# Mutations in a nanobody designed against a bacterial four-helix bundle protein

The target was a bacterial four-helix bundle protein.

Target sequence: METQIKEKIDKHVLIKRTKDFAHRCVKLCKALPEDWLGRHVRSQLMRCATSVAANYRAACISQTKPSFISKLGIVVEEADEACYWIEFIADEQLLTEHQCSGILHEAKELTSIFAASQKTARSNNKK

Starting nanobody, numbered sequentially rather than by an antibody scheme: EVQLVESGGRLVRTGGSLRLSCAASGSTSSIAHMGWFRQAPGKEREVVALISLSRGSTWHADFVKGRFTISRDNAKNTVYLQMNSLKPEDTAVYYCAAKLRRGNQDYWGQGTQVTVSS

In silico complex, binder last:
């Protein structure tokens, strides 16, 4: 009973957290240069960041454990790609490291959280 | 002040290979990034590959990963696109692009036609 209530709360928190992450990526993207490189990076980061939020919501309403595990895999991949693009922005000096560091930390945390959740779900499913 | 000239586009058969070249002239020391884009008839221009001239790092679109490779000549501001295992869907006009270290101005070549026959 309490464990199920905590799981519902944790899913609600992560749904909001991933949505907030996507909005923070919007703010970062608005600061990118208006040239072909800035436009490309904006398109890529917005795609994967919004995909994290959307696919996590979809995972939360999965009716089977295998479906949940599969959708979490997509979330992990998209969160990791967001890390790549945020790092690219900083590495290529499209924005400053200070502009990127907070959101990169969040992207890395989300990647770790979802990878751990998938690993746990796989372990429980194999029994 | 930067001029880009592509070359190497031609008709090739499916499975064939082709190398495109993009020569930059003018204020070339100001160029920070170069890239290859393509545009098929009735479709939007899409990025194929990018290269940082200062860092040497590269990026390739998923639809060409493992088949196309962007590279540069160390001594010149010339960028190449090696295209292997060509497919009919690779048929497009290929454009070279450059971005300077400062400013927002995009520089584009006039494009080179690549046609891949069945």
């Amino acid at each position: 009973m309490e464990t199920q209530i905590k799981e519902k709360i944790d899913k609600h928190v992560l749904i909001k957290r991933t949505k907030d992450f996507a909005h923070r990526c919007v703010k970062l993207c608005k600061a990118l240069p208006e040239d072909w490189l800035g436009r490309h990076v904006r398109s890529q980061l917005m795609r994967c960041a919004t995909s994290v939020a959307a696919n996590y919501r979809a995972a939360c309403i999965s009716q089977t454990k295998p479906s949940f595990i599969s959708k979490l895999g997509i979330v992990v991949e998209e969160a990791d790609e967001a890390c790549y693009w945020i790092e690219f922005i900083a590495d290529e000096q499209l924005l400053t490291e200070h502009q990127c560091s907070g959101i990169l930390h969040e992207a890395k945390e989300l990647t770790s959280i979802f990878a751990a959740s998938q690993k746990t779900a796989r372990s429980n499913n194999k029994k | 002040e930067v001029q880009l000239v592509e070359s190497g586009g031609r008709l090739v058969r499916t499975g064939g290979s082709l190398r495109l070249s993009c020569a930059a002239s003018g204020s070339t020391s100001s160029i920070a990034h170069m890239g290859w884009f393509r545009q098929a008839p009735g479709k939007e221009r899409e990025v194929v590959a990018l290269i940082s001239l200062s860092r040497g790092s590269t990026w390739h679109a998923d639809f060409v990963k493992g088949r196309f490779t962007i590279s540069r000549d160390n001594a010149k501001n010339t960028v190449y696109l090696q295209m292997n295992s060509l497919k009919p869907e690779d048929t497009a006009v290929y454009y070279c692009a450059a971005k300077l270290r400062r400013g927002n101005q995009d520089y584009w070549g006039q494009g080179t036609q690549v046609t891949v026959s069945s």

Every structure and binding outcome described here was computed, not measured in an experiment.

(1) The starting nanobody was the first template, the running best design on which each mutant was built and against which it was judged. Gly35→Val added a branched side chain in CDR1, where glycine had only grazed target Trp36. The mutant was a poorer predicted binder and had no reliable pose from which to read new contacts. Glycine may have left room for the tryptophan ring that valine took away.

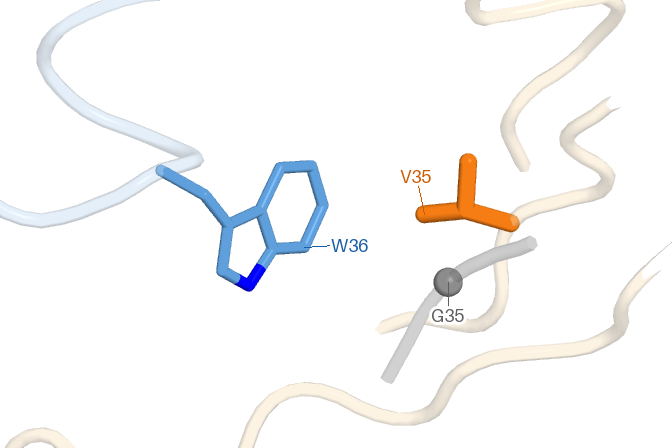
Binder Gly35→Val beside target Trp36, with the old residue in gray, the new side chain in orange and the target residue in blue. The close-ups each come from a single predicted structure, whose polar contacts are dashed; the discussion ignores those that don't recur across predictions.

(2) Arg55→Tyr replaced a CDR2 arginine that lay against target Asp91 and Glu92. This mutant came out behind in the prediction, and its position on the target was uncertain. Tyrosine is large and can form hydrogen bonds, but it lacks the positive charge that probably suited these acidic neighbours.

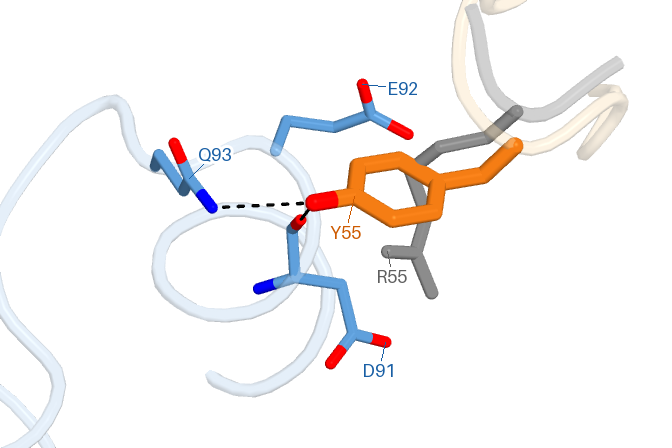
Binder Arg55→Tyr with target Asp91, Glu92 and Gln93.

(3) Ala97→Ile enlarged a CDR3 residue that rested on target Trp36. The mutant was predicted to bind more weakly, and no dependable complex emerged. A larger hydrophobic group can help where there is a cavity to fill, but here the alanine methyl may already have used the available space.

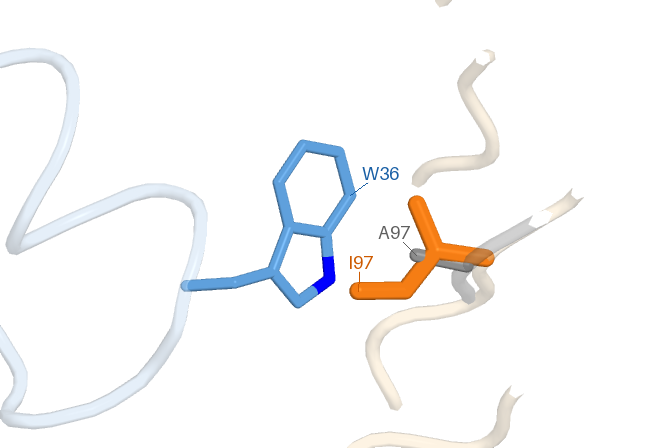
Binder Ala97→Ile next to target Trp36.

(4) Ser52→His in CDR2 was combined with Lys99→Met in CDR3. The serine had hydrogen-bonded to target Glu92, while the lysine had lain along target Asp35, Trp36 and Leu37 and formed a salt bridge with the aspartate. The pair gave a poorer predicted binder that could not be placed with confidence. Methionine keeps a long nonpolar chain but cannot form a salt bridge, and histidine may have been too bulky for the serine's site. Either could have been responsible.

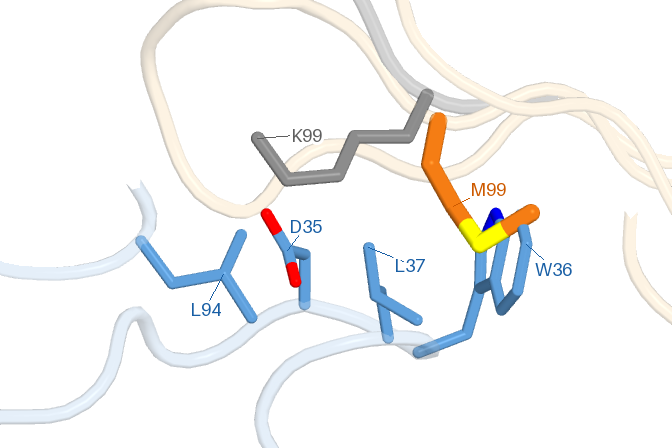
Binder Lys99→Met, overlaid on the template's pose, with target Asp35, Trp36, Leu37 and Leu94.

(5) His33→Lys in CDR1 came with Gly103→His in CDR3. The original histidine had contacted target Leu37 and Glu92 and hydrogen-bonded to the latter, whereas the glycine had only brushed target Asp35. In the prediction the mutant came out behind, with its contacts unresolved. Although lysine complements glutamate in charge, it may not have reproduced the packing and hydrogen-bond geometry of the ring. The loss of glycine could also have mattered.

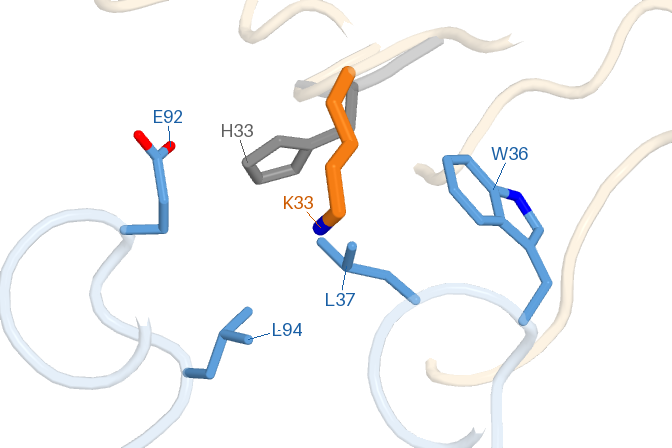
Binder His33→Lys, overlaid on the template's pose, with target Trp36, Leu37, Glu92 and Leu94.

(6) Ser52→Val changed only the CDR2 serine that hydrogen-bonded to target Glu92. Predicted binding was weaker, and the model gave no trustworthy pose. Valine has no hydroxyl and would present methyl groups to a carboxylate. Together with mutant 4, this suggested a preference for a small hydrogen-bond donor.

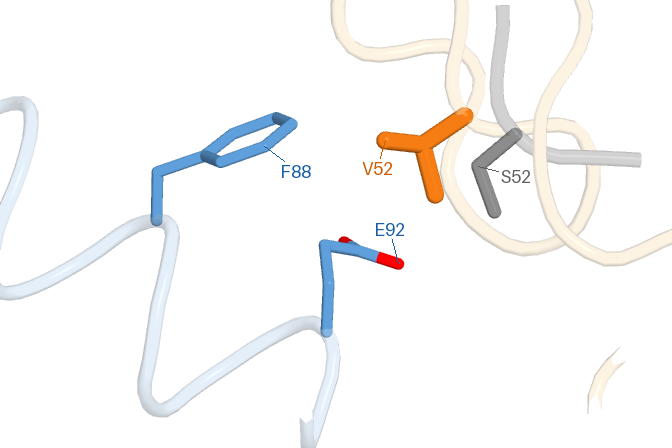
Binder Ser52→Val with target Phe88 and Glu92.

(7) Arg55→Phe put a nonpolar ring in place of the CDR2 arginine next to target Asp91 and Glu92. The result was a poorer predicted binder with an ill-defined interface. Both neutral aromatic residues had now fallen short here, supporting the inference that the acidic patch favored arginine's charge or flexible reach over bulk alone.

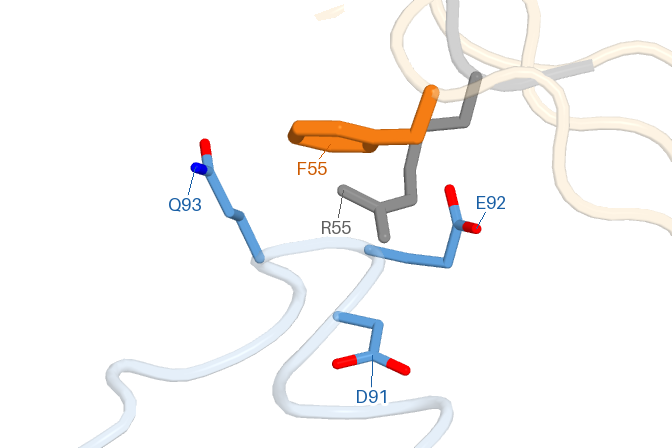
Binder Arg55→Phe with target Asp91, Glu92 and Gln93.

(8) Gly103→Ile altered the CDR3 glycine at the fringe of target Asp35. The mutant came out behind the template in the prediction and had no reliable pose. So slight an original contact did not explain the result. One possibility was that the loop needed a backbone shape that glycine adopts more easily than other residues.

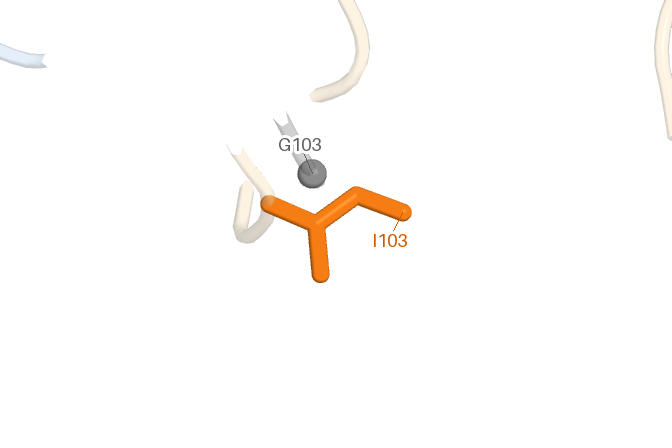
Binder Gly103→Ile, with no target residue near enough to be drawn.

(9) Ser57→Asp replaced the other CDR2 serine that hydrogen-bonded to target Glu92. This mutant was predicted to bind more weakly, and its new contacts could not be established. Aspartate would bring a negative charge close to the glutamate, making repulsion a likely cause.

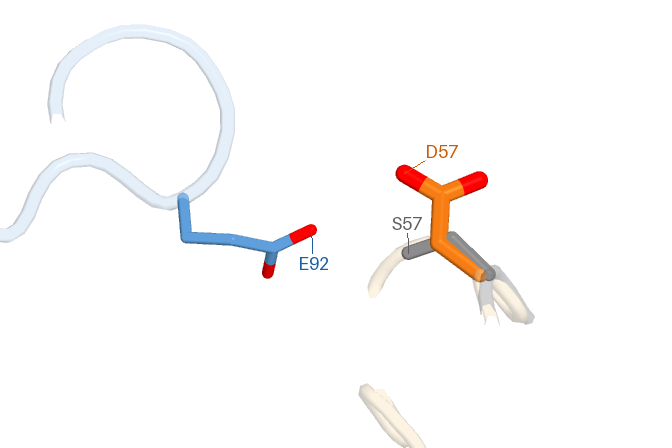
Binder Ser57→Asp, overlaid on the template's pose, with target Glu92.

(10) Asn104→Arg and Asp106→Ser were made together in CDR3. The asparagine had only skimmed target Pro33, Glu34 and Asp35. The binder's aspartate had contacted target Asp35 and Trp36, hydrogen-bonded to the tryptophan's backbone and formed a salt bridge with target Arg39. The double mutant was a poorer predicted binder, with no convincing placement. Serine removed a like-charge pairing with target Asp35, but losing the salt bridge may have cost more. The arginine's effect was not isolated.

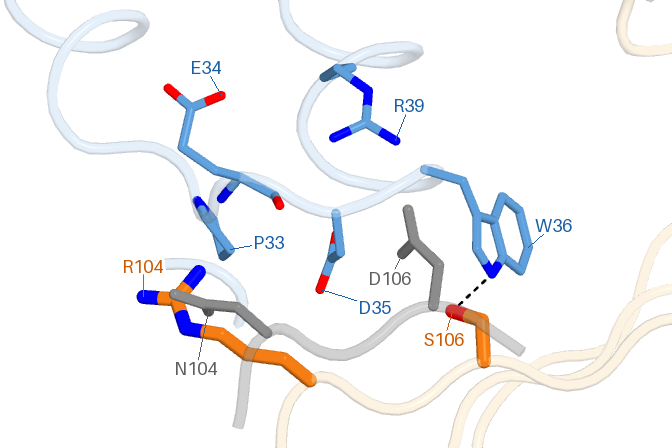
Binder Asp106→Ser and Asn104→Arg with target Pro33, Glu34, Asp35, Trp36 and Arg39.

(11) Gly35→Asp in CDR1 and Leu50→Phe in CDR2 both changed neighbours of target Trp36, which the glycine had touched lightly and the leucine more fully. The prediction put this mutant behind and left its pose in doubt. A carboxylate beside the largely nonpolar tryptophan was plausibly unfavorable, and phenylalanine might have added crowding, but the two effects could not be separated.

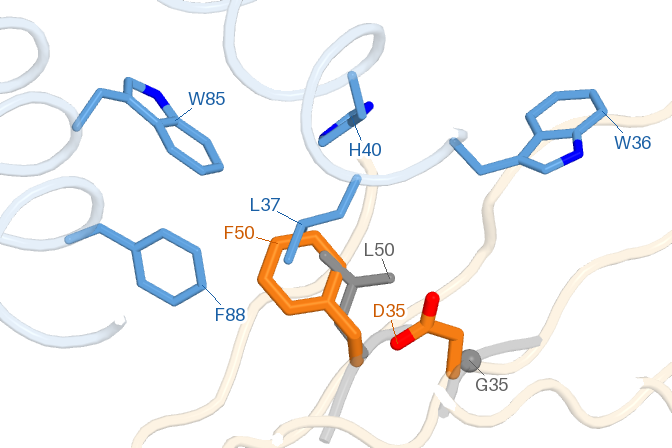
Binder Leu50→Phe and Gly35→Asp with target Trp36, Leu37, His40, Trp85 and Phe88.

(12) Ser57→Glu placed a longer acidic side chain where the CDR2 serine had hydrogen-bonded to target Glu92. The mutant was predicted to bind more weakly and gave no dependable complex. Since aspartate had fared the same way, the shared negative charge was a likelier cause than side-chain length.

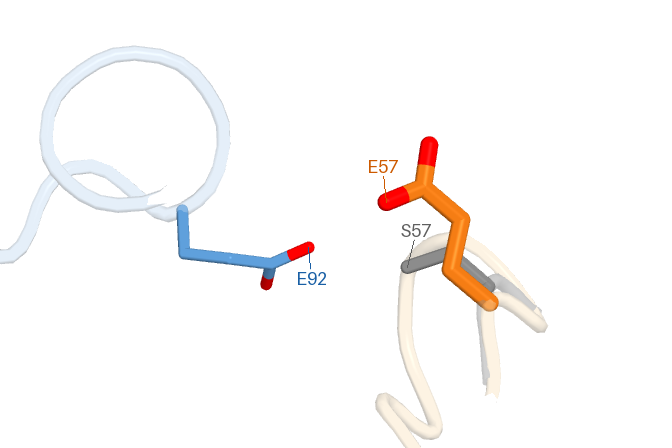
Binder Ser57→Glu beside target Glu92.

(13) Asp106→Tyr changed only the CDR3 aspartate that sat against target Asp35 and bonded to the Trp36 backbone and to Arg39. A poorer predicted binder resulted, and its contacts were uncertain. Tyrosine cannot form the salt bridge and may have been too large to approach the backbone in the same way. The aspartate thus appeared useful despite its like-charged neighbour.

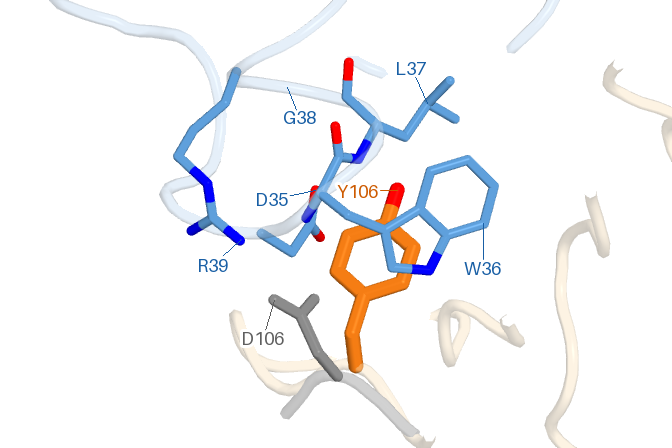
Binder Asp106→Tyr, overlaid on the template's pose, with target Asp35, Trp36, Leu37, Gly38 and Arg39.

(14) Asn104→Arg was next paired with Asp106→Asn. The first site had bordered target Pro33 to Asp35, and the second had engaged target Asp35, Trp36 and Arg39. This mutant came out behind in the prediction, without a reliable pose. Asparagine keeps roughly the shape of aspartate but not its charge, so the result was consistent with a need for the salt bridge, although the added arginine could also have contributed.

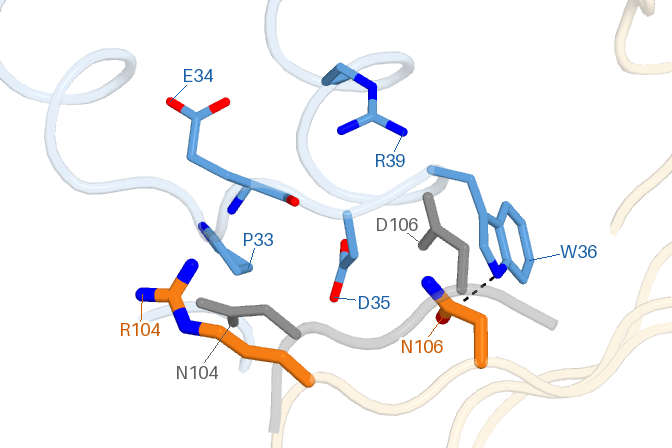
Binder Asp106→Asn and Asn104→Arg with target Pro33, Glu34, Asp35, Trp36 and Arg39.

(15) Gly35→Glu in CDR1 accompanied Asn104→Phe in CDR3. Both old residues had made only marginal contact, the glycine with target Trp36 and the asparagine with the target loop from Pro33 to Asp35. Binding was predicted to be weaker, and the interface was unresolved. Glutamate's size and charge probably suited the space beside the tryptophan poorly, though phenylalanine could not be ruled out as a cause.

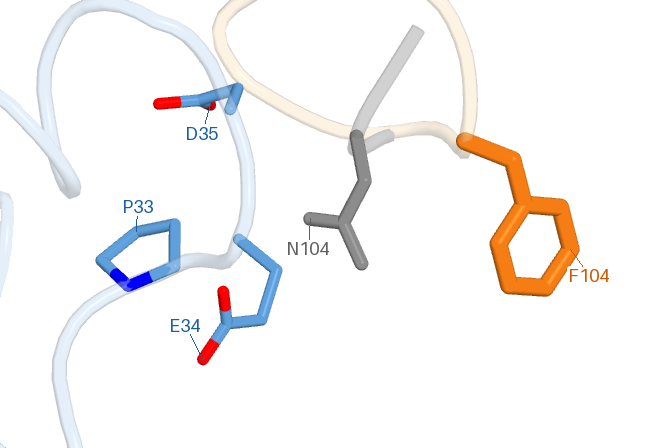
Binder Asn104→Phe, overlaid on the template's pose, with target Pro33, Glu34 and Asp35.

(16) Met34→Val, made on the still unchanged starting template, shortened a CDR1 residue that had scarcely reached target Trp36. The mutant was a far better predicted binder and became the new template. Valine touched the tryptophan just as lightly, and binder framework residue Trp108 lost its contact with that ring, so the contacts did not explain the gain. This position usually points into the nanobody core, and valine may have acted indirectly by adjusting the neighbouring residues.

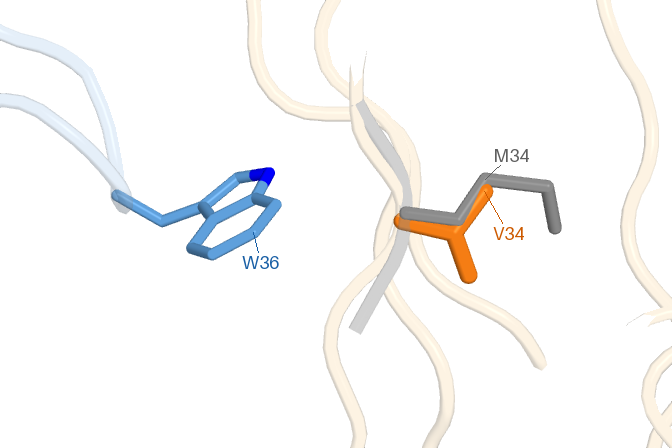
Binder Met34→Val near target Trp36.

(17) Leu50→His and Ser57→Leu were introduced into CDR2 of the Val34 template, in which Leu50 lay against target Trp36 and Phe88, and Ser57 hydrogen-bonded to target Glu92. The mutant was predicted to bind more tightly, and both mutations were carried forward. His50 kept the old leucine's contacts, added target Leu37 and His40, and hydrogen-bonded to that histidine. Leu57 gave up the bond to Glu92 and rested on target Phe88. Broader packing and a new polar contact probably outweighed the lost bond, although neither mutation could be credited alone. The result also suggested that the acidic residues at position 57 had suffered from more than the loss of a hydrogen bond.

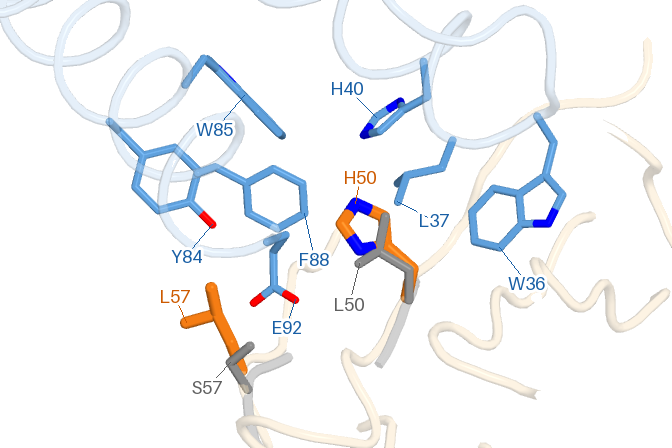
Binder Leu50→His and Ser57→Leu with target Trp36, Leu37, His40, Tyr84, Trp85, Phe88 and Glu92.

(18) Gly35→Ile and Gly103→Asn were made on the template carrying Val34, His50 and Leu57. These CDR1 and CDR3 glycines had made glancing contact with target Trp36 and Asp35, respectively. The mutant came out far behind in the prediction, with no credible pose, and the template was retained. Isoleucine may have crowded the tryptophan, and asparagine may have disturbed the CDR3 loop, but their shares were unknown.

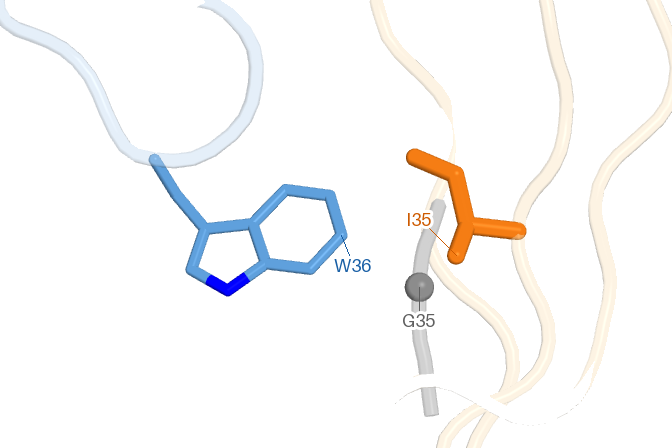
Binder Gly35→Ile beside target Trp36.

The best design overall was mutant 17, which carried Met34→Val, Leu50→His and Ser57→Leu. It was a far better predicted binder than the starting nanobody, and its interface was modelled with moderate confidence.

Final sequence: EVQLVESGGRLVRTGGSLRLSCAASGSTSSIAHVGWFRQAPGKEREVVAHISLSRGLTWHADFVKGRFTISRDNAKNTVYLQMNSLKPEDTAVYYCAAKLRRGNQDYWGQGTQVTVSS

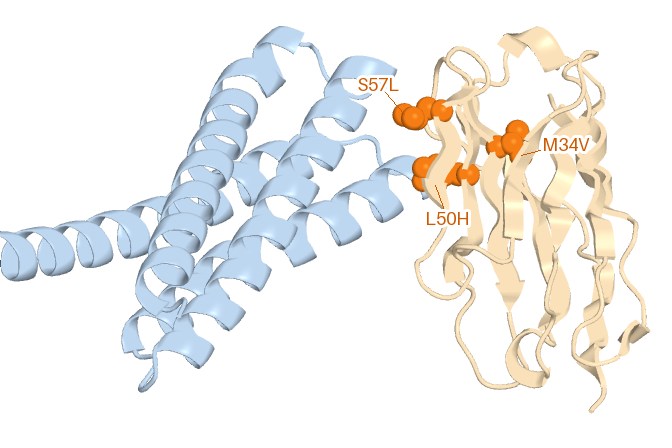
The whole final complex, with the target in pale blue, the binder in pale orange and the side chains that differ from the start as orange spheres.

The predictions favored a binder that enclosed target Trp36 without crowding it. Binder His33, Phe37, His50, Ala97, Lys99 and Asp106 surrounded this residue, and the backbone of Ala98 hydrogen-bonded to it. Nearby, glycine was preferred at binder position 35, alanine at 97 and valine over methionine at 34. The target's adjoining aromatic surface was met by binder Val47 on His40, Trp59 on His40, Tyr84 and Trp85, and the jointly favored pair of a hydrogen-bonding ring at 50 and a hydrophobic side chain at 57.

Around this core, the predictions favored complementary polar groups. Target Glu92 took hydrogen bonds from binder His33 and Ser52 and, in the final model, a salt bridge from Arg55. Target Asp35 paired with a positive residue at binder position 99, and target Arg39 with a negative one at 106. The changes to avoid, on this computed evidence, were added bulk at 35 or 97, aromatic rings at 55, acidic residues at 57, and replacement of Ser52, Gly103 or Asp106. Support for keeping His33, Lys99 and Asn104 was less direct, because each was changed only alongside another residue.